# Mutating a minibinder against a Flavobacterium DUF2383 protein

The binder covers a mostly helical surface of a DUF2383 domain-containing protein from Flavobacterium, where exposed leucines and aromatic rings lie among charged and polar side chains. The 70-residue starting design meets it with its first and third helices. All structures and outcomes here are model predictions, and none has been checked by experiment.

Target sequence: MMNKEKSIVVLNNLLEINNERIEIYETAKKVTEENDLKDLFSEFQKTSAIFKSELVEELQKMGVVPVDVARNNSLLVRLWINFKAKLIGQDREDILNTLEYNEFVAIKSYKDTLSDNLDHLTAELHIMLKSQQLLLTAHHDKVKKLGDLMLS

Starting binder, the first lead: NPGDGRPELEVYRLATRAVLRADAAGEPVDMDELEARVQAILDENPGASPRVYELAREQLRMVREDAAAR

Structure prediction before any mutation:
């Protein structure tokens, strides 16, 4: 049986992970000159937008107003702006390393969610989140390879 | 080395998630828990740049001040 309260917390956390991912890649696009990298970053943003839509749909089925309006909370906006300032101050190599680490963190968050909540998630949620996690893993491999090539 | 924008990201994620969790529960942020978790990140990264310590201080201050303004 699904633990609704724990599922809501988990889905909101993953929703914010995808929000963060979109914003970090938007920043990376602004500091990156290569068009093929910008195109790859845009693909990753579109993927996270799809993941957000899937997460929002599941939250709505639980009778929850999605916190995808999280950026309406002024404290959350201020925390983001403060963090973004630290990110923007990085040079290109640091931006690429931050991207790789952010992908690792996102993947780990999905993996931990799946392993820690085996008894709390429905089979349908588990399949959806596993599919999202596998696609993020593929994106991590792409970013890692591009980072290695650009730094050599 | 540090390759680690990682402590900055982890601090930001801890603060953000504490706020999201509290908002969903209709409760104030548990500042003692948040401060303890942020301190654990700093302890795990003793070679971290001054920017990580600045971010940690600033994020905690923002959350604390928001709670006090209510």

Every mutation is in the binder, and each design is built on and compared with the current lead.

## 1. Positions 1, 13 and 51

The mutations are asparagine 1 to serine, arginine 13 to histidine and arginine 51 to lysine. Arg13 grazes target Glu20 and Val105, Arg51 grazes target Lys86, and Asn1 has no stable partner.

The design scores far above the start and becomes the current lead. His13 packs against target Val105, while Ser1 and Lys51 make no lasting contact. The compact ring may fit better than arginine, though its contribution is not isolated.

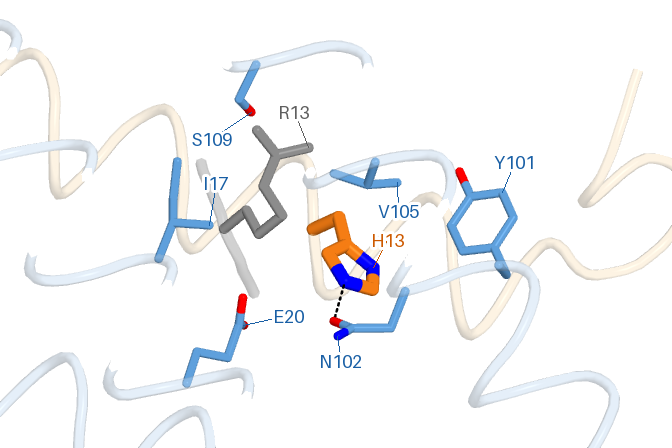
Arginine 13 to histidine near target Glu20 and Val105, with the old side chain gray, the new one orange and target residues blue. Here and below, any dashes link polar atoms that lie close in one sampled model; the text counts only contacts that most of the models share.

## 2. Positions 8 and 23

Glutamate 8 to leucine accompanies aspartate 23 to alanine. The acids only brush target Phe83 and Asn73, respectively.

This pair comes out ahead in the prediction and is carried forward. Leu8 lies against target Phe83, Lys86 and Gln90, plausibly suiting the aromatic ring better than a charge does; Ala23 makes no stable contact. The binder also shifts, gaining hydrogen bonds from His13 to target Glu20 and from the Gly5 backbone to target Asp94, so the benefit may be distributed.

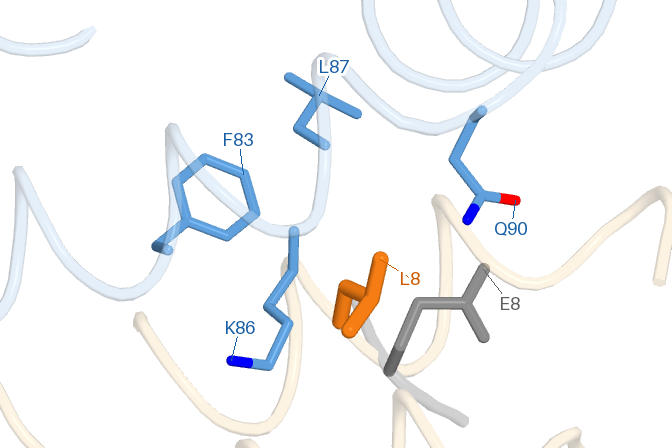
Glutamate 8 to leucine beside target Phe83, Lys86 and Gln90.

## 3. Positions 15 and 58

This design combines alanine 15 to leucine with glutamate 58 to glutamine. Ala15 skims target Leu79; Glu58 hydrogen-bonds to target Asn82 and forms a salt bridge with Lys86.

It scores about level with the current lead, which stays. Leu15 adds little contact, and Gln58 hydrogen-bonds to both former partners, suggesting that the charge is dispensable.

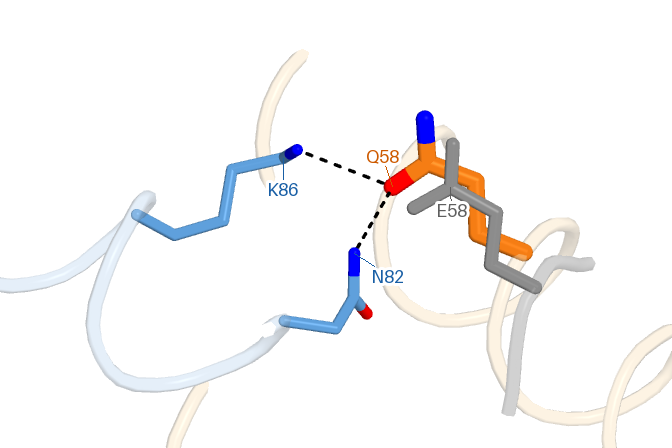
Glutamate 58 to glutamine beside target Asn82 and Lys86.

## 4. Positions 13 and 55

Histidine 13 to tyrosine is paired with leucine 55 to lysine. His13 contacts target Glu20, Asn102 and Val105, and Leu55 rests on target Asn82, Phe83 and Lys86.

The pair is computed to be strongly unfavorable. Tyr13 preserves the histidine's contacts, but Lys55 retains only target Lys86. Trading hydrophobic packing for neighboring positive charges is the likelier cause.

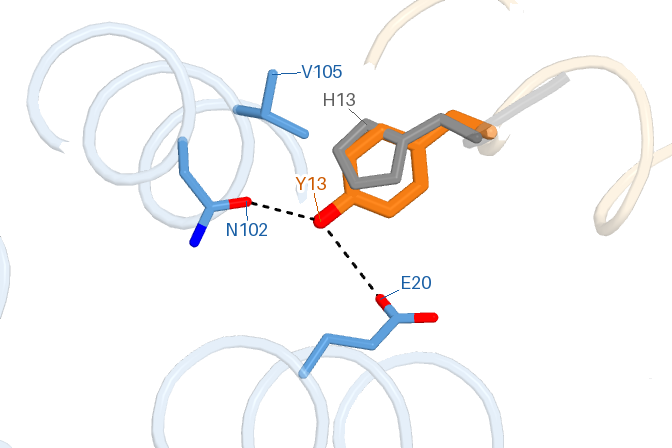
Histidine 13 to tyrosine near target Glu20, Asn102 and Val105.

## 5. Positions 9, 15 and 62

The mutations are leucine 9 to tyrosine, alanine 15 to valine and methionine 62 to leucine. Leu9 sits among target Phe83, Thr98, Tyr101 and Asn102; Ala15 skims target Leu79; Met62 covers target Arg78, Leu79 and Asn82.

The design scores below the current lead. Val15 packs against target Leu79, and Leu62 keeps the methionine's partners. Tyr9 hydrogen-bonds to target Glu20 and Asn102, but binder His13 loses its bond to Asn102, so the larger ring may disturb its neighbors.

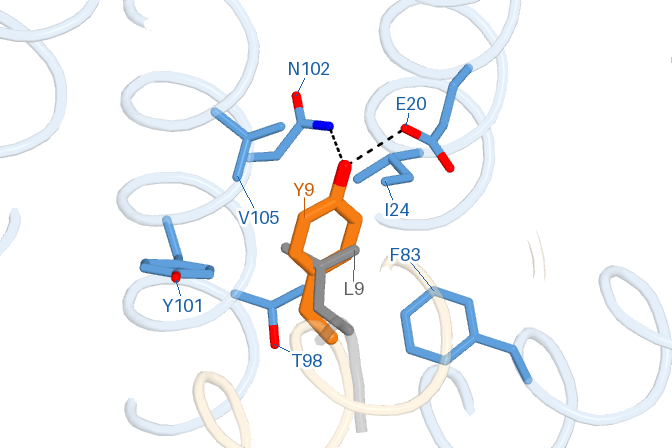
Leucine 9 to tyrosine among target Glu20, Phe83, Tyr101 and Asn102.

## 6. Positions 6 and 17

Arginine 6 to histidine joins arginine 17 to lysine. Arg6 lies against target Tyr101, and Arg17 forms a salt bridge with target Glu20.

The prediction puts this design far behind. His6 still meets the tyrosine, but Lys17 merely grazes target Asn13. Lysine keeps the charge yet loses the bridge, perhaps because it lacks arginine's reach.

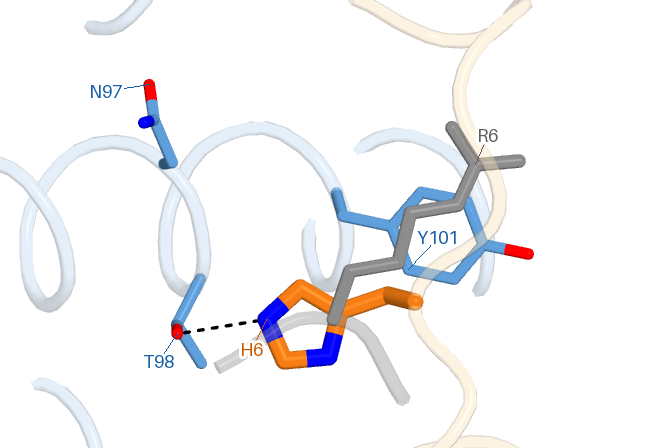
Arginine 6 to histidine near target Thr98 and Tyr101.

## 7. Positions 9, 61 and 62

Leucine 9 to tyrosine and methionine 62 to leucine recur, with arginine 61 to glutamine. Leu9 and Met62 pack around target Phe83 and Leu79, respectively; Arg61 has no stable partner.

This combination scores far below the current lead. Gln61 stays off the target and Leu62 preserves its packing. Tyr9 bonds to target Glu20 and Asn102 while binder His13 loses both bonds, suggesting competition for the same partners.

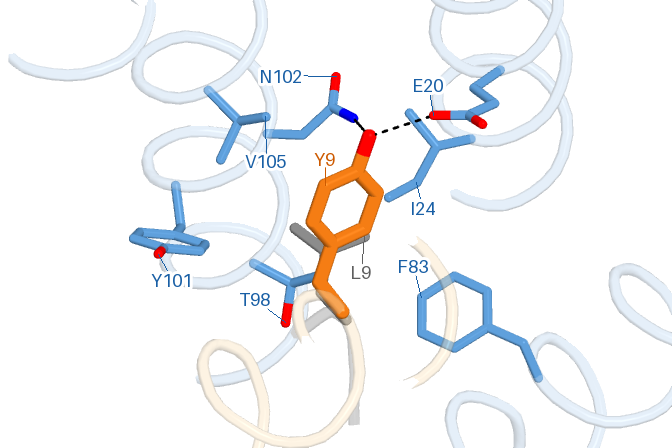
Leucine 9 to tyrosine near target Glu20, Asn102 and Val105.

## 8. Positions 20, 54 and 58

Here the mutations are leucine 20 to phenylalanine, glutamate 54 to arginine and glutamate 58 to glutamine. Leu20 rests on target Glu16, Glu54 brushes target Lys86, and Glu58 bonds to target Asn82 and Lys86.

The set is computed to be unfavorable. Phe20 meets target Val69 instead, Gln58 keeps hydrogen bonds, and Arg54 only grazes the lysine. Replacing both acids near target Lys86, one with a positive charge, may be the cost.

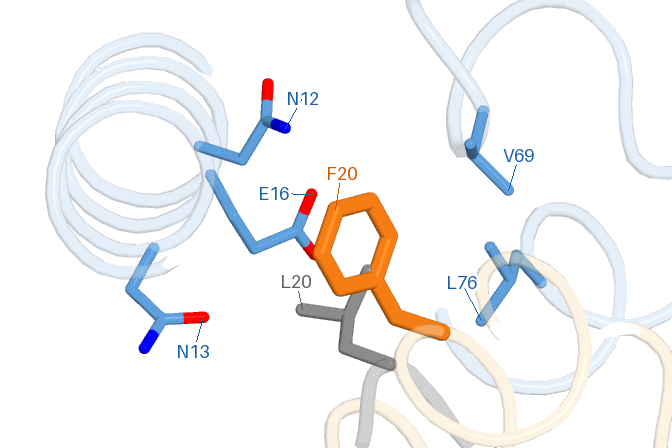
Leucine 20 to phenylalanine near target Glu16, Val69 and Leu76.

## 9. Positions 9, 21 and 59

Leucine 9 to tyrosine now comes with arginine 21 to glutamate and glutamine 59 to leucine. Leu9 packs between target Phe83 and Tyr101, Arg21 has no stable partner, and Gln59 hydrogen-bonds to target Asn82 and the Leu79 backbone.

The design comes out behind in the prediction. Glu21 stays uninvolved, and Leu59 packs against target Leu79 without those bonds. Tyr9 again takes over the hydrogen-bond partners of binder His13, making tyrosine the common suspect.

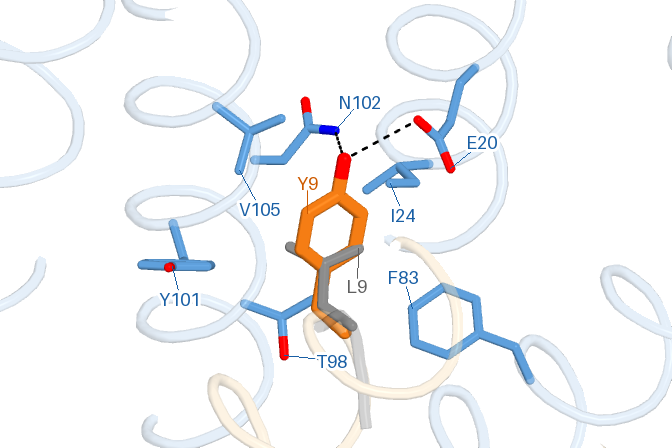
Leucine 9 to tyrosine near target Glu20, Ile24 and Asn102.

## 10. Positions 6, 8 and 58

This design makes arginine 6 to leucine, leucine 8 to isoleucine and glutamate 58 to asparagine mutations. Arg6 touches target Tyr101; Leu8 touches target Phe83, Lys86 and Gln90; Glu58 bonds to target Asn82 and Lys86.

It scores below the current lead. Leu6 and Ile8 keep the old partners, but Asn58 appears too short for the bonds that glutamate and glutamine make. Binder Leu55 also leaves target Phe83.

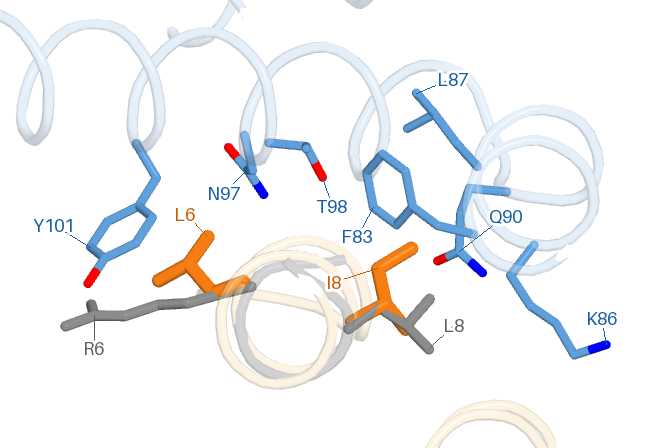
Leucine 8 to isoleucine and arginine 6 to leucine near target Phe83, Lys86 and Tyr101.

## 11. Positions 5 and 51

Glycine 5 to glutamine accompanies lysine 51 to glutamate. The Gly5 backbone hydrogen-bonds to target Asp94, and Lys51 leans on target Lys86.

The computed effect is unfavorable. Glu51 meets the lysine without forming a salt bridge. Gln5 rests on target Thr98, while binder Leu9 loses that contact and the backbone bond disappears, hinting at limited room.

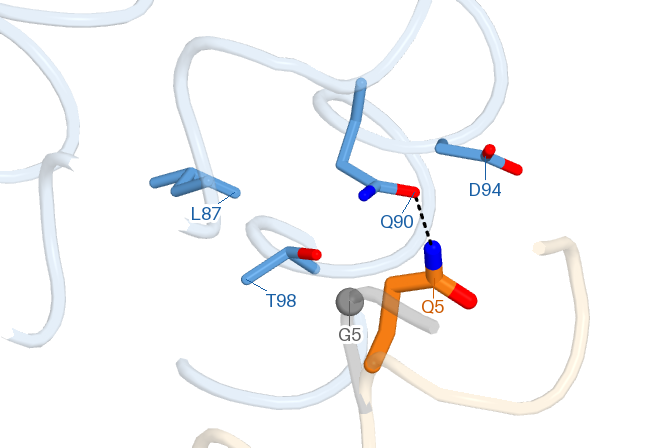
Glycine 5 to glutamine near target Asp94 and Thr98.

## 12. Positions 3, 9 and 24

The mutations are glycine 3 to threonine, leucine 9 to asparagine and alanine 24 to tyrosine. Gly3 skims target Asp94, Leu9 packs between target Phe83 and Tyr101, and Ala24 touches target Val9.

The design falls far behind in the prediction. Thr3 and Tyr24 make only glancing contacts. Asn9 bonds to the target Thr98 backbone, but both it and binder Leu8 leave Phe83, probably a poor exchange for hydrophobic packing.

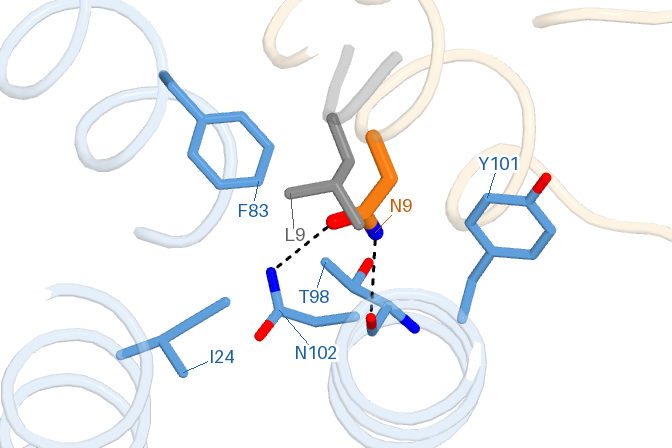
Leucine 9 to asparagine near target Phe83, Thr98 and Tyr101.

## 13. Positions 20, 59 and 62

Leucine 20 to lysine joins glutamine 59 to leucine and methionine 62 to leucine. Leu20 rests on target Glu16, while Gln59 and Met62 both contact target Leu79 and Asn82.

The design scores above the current lead and replaces it. Lys20 forms a salt bridge with target Glu16 and packs against Leu76, suiting both its charged tip and its hydrocarbon stem. Both new leucines cover target Leu79, and binder Glu54 regains a bridge to target Lys86. The leucines' earlier setbacks may therefore reflect the accompanying Tyr9, though no mutation here is isolated.

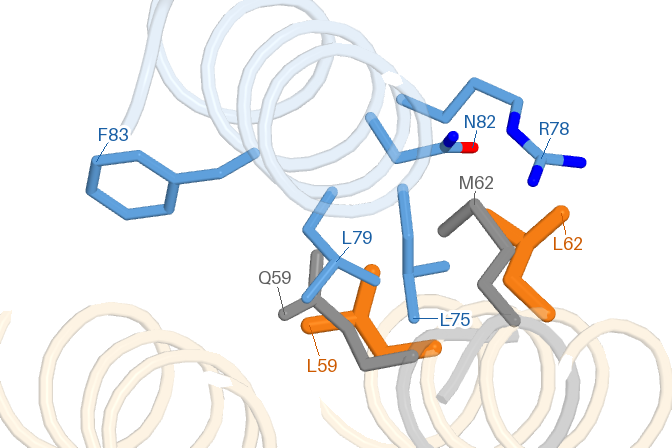
Methionine 62 to leucine and glutamine 59 to leucine around target Arg78, Leu79 and Asn82.

## 14. Positions 5, 6 and 55

This design combines glycine 5 to alanine, arginine 6 to serine and leucine 55 to glutamine. Gly5 brushes target Gln90 and Thr98, Arg6 touches target Tyr101, and Leu55 covers target Asn82, Phe83 and Lys86.

It is computed to be unfavorable. Ala5 and Ser6 meet target Tyr101, and Ser6 and Gln55 add hydrogen bonds. However, Gln55 leaves target Phe83, as lysine did, and binder Glu54 loses its salt bridge, losses that may outweigh the new bonds.

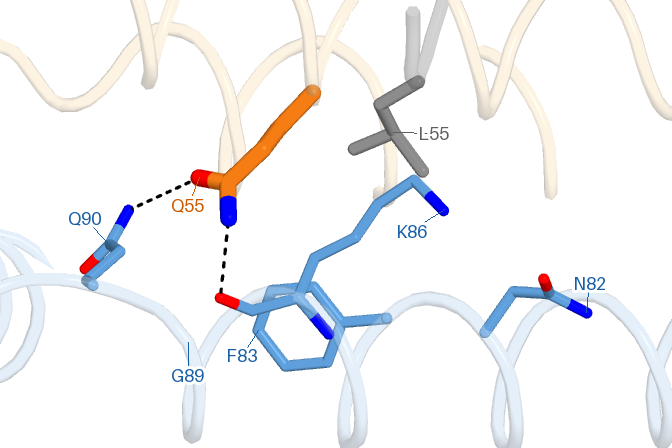
Leucine 55 to glutamine near target Phe83, Lys86 and Gln90.

## 15. Positions 12 and 23

Tyrosine 12 to phenylalanine is paired with alanine 23 to leucine. Tyr12 packs against target Leu79, Trp80 and Phe83; Ala23 has no stable partner.

The pair scores below the current lead. Phe12 keeps the same packing, and Leu23 only skims the target, so the contacts do not explain the decline.

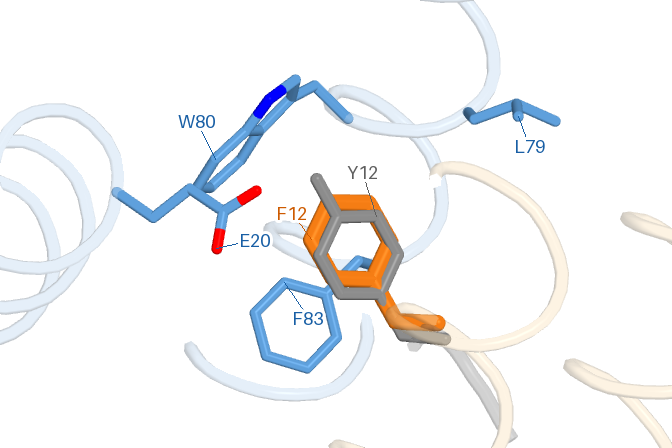
Tyrosine 12 to phenylalanine beside target Leu79, Trp80 and Phe83.

## 16. Positions 4, 12 and 19

The mutations are aspartate 4 to threonine, tyrosine 12 to serine and valine 19 to threonine. Asp4 grazes target Gln90, Tyr12 covers target Leu79, Trp80 and Phe83, and Val19 meets target Leu75 and Leu76.

The design comes out far behind, and the prediction cannot place it reliably on the target. New contacts are therefore unknown, but making two hydrophobic contact points polar is a plausible cause.

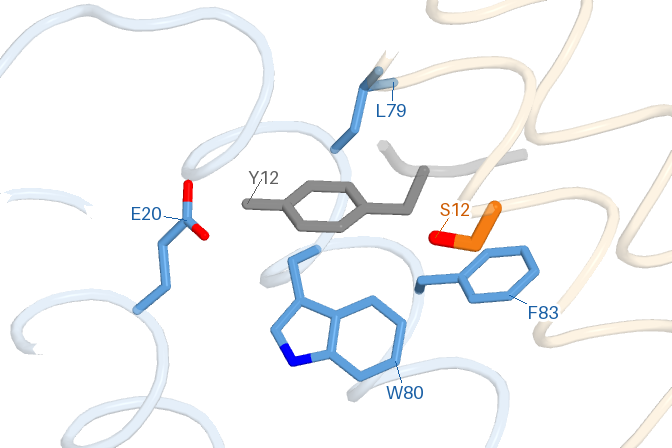
Tyrosine 12 to serine, shown with target Leu79, Trp80 and Phe83.

## 17. Positions 1, 9 and 51

Serine 1 to asparagine accompanies leucine 9 to phenylalanine and lysine 51 to glutamate. Ser1 brushes target Asp94; Leu9 touches target Phe83, Tyr101 and Asn102; Lys51 hydrogen-bonds to the target Gly89 backbone.

The set is computed to be strongly unfavorable. Asn1 has no lasting contact, and Phe9 extends to target Ile24 and Thr98. Glu51 rests on target Lys86 and cannot donate the backbone bond. That loss or the ring's bulk could be responsible.

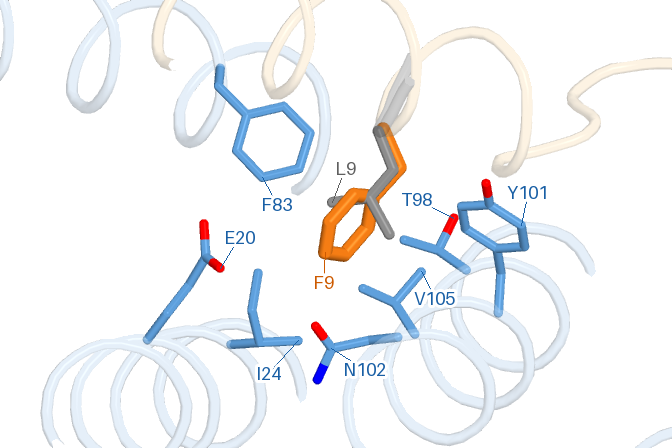
Leucine 9 to phenylalanine among target Ile24, Phe83 and Tyr101.

## 18. Positions 5, 19 and 62

This design combines glycine 5 to histidine, valine 19 to isoleucine and leucine 62 to asparagine. Gly5 skims target Gln90 and Thr98, Val19 meets target Leu75 and Leu76, and Leu62 covers target Arg78 and Leu79.

It scores far below the current lead. His5 bonds to target Asp94 and Ile19 keeps the valine's partners. Asn62 makes only glancing contacts, and binder Thr16 and Val63 also leave target Leu79, so uncovering that leucine probably matters most.

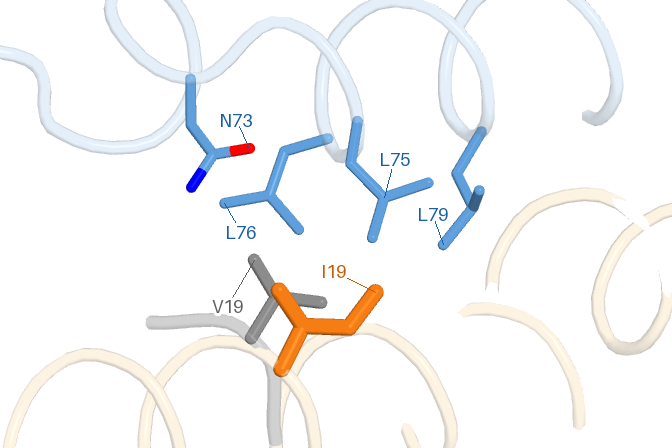
Valine 19 to isoleucine beside target Leu75 and Leu76.

## What the predictions favor

Design 13, carrying the mutations of designs 1 and 2, is the best overall. It scores far above the start, with a confidently predicted interface.

Final binder: SPGDGRPLLEVYHLATRAVKRAAAAGEPVDMDELEARVQAILDENPGASPKVYELARELLRLVREDAAAR

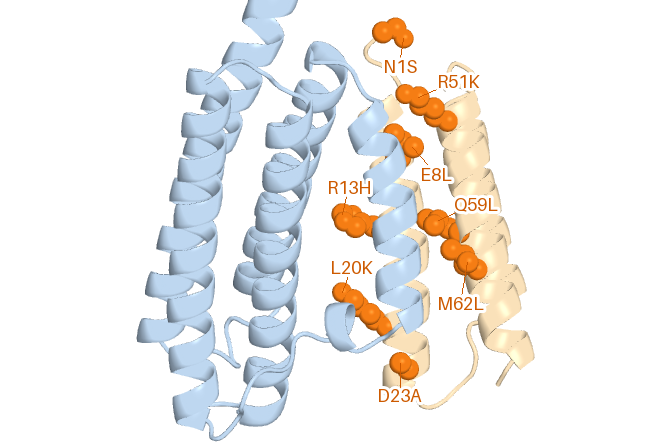
The final complex, with the target pale blue, the binder pale orange and side chains that differ from the start as orange spheres.

The predictions favor hydrophobic cover over target Leu75, Leu76, Leu79, Trp80 and Phe83, supplied by binder Tyr12, Val19, Leu55, Leu59, Leu62 and Val63. Binder position 9, between target Phe83 and Tyr101, appears to need leucine's moderate bulk: every design with tyrosine, phenylalanine or asparagine there comes out behind.

Around this core, they favor matched polar partners: binder His13 and Arg17 near target Glu20, binder Lys20 beside target Glu16, and binder Glu54 beside target Lys86. Glutamate or glutamine suits binder position 58, and leucine suits position 8.

Although mutations are always tested in groups, the pattern argues against enlarging binder Gly5, replacing Arg6, adding positive charge at 54 or 55, or giving up hydrophobic packing at 9, 12, 55 or 62, even in return for new hydrogen bonds.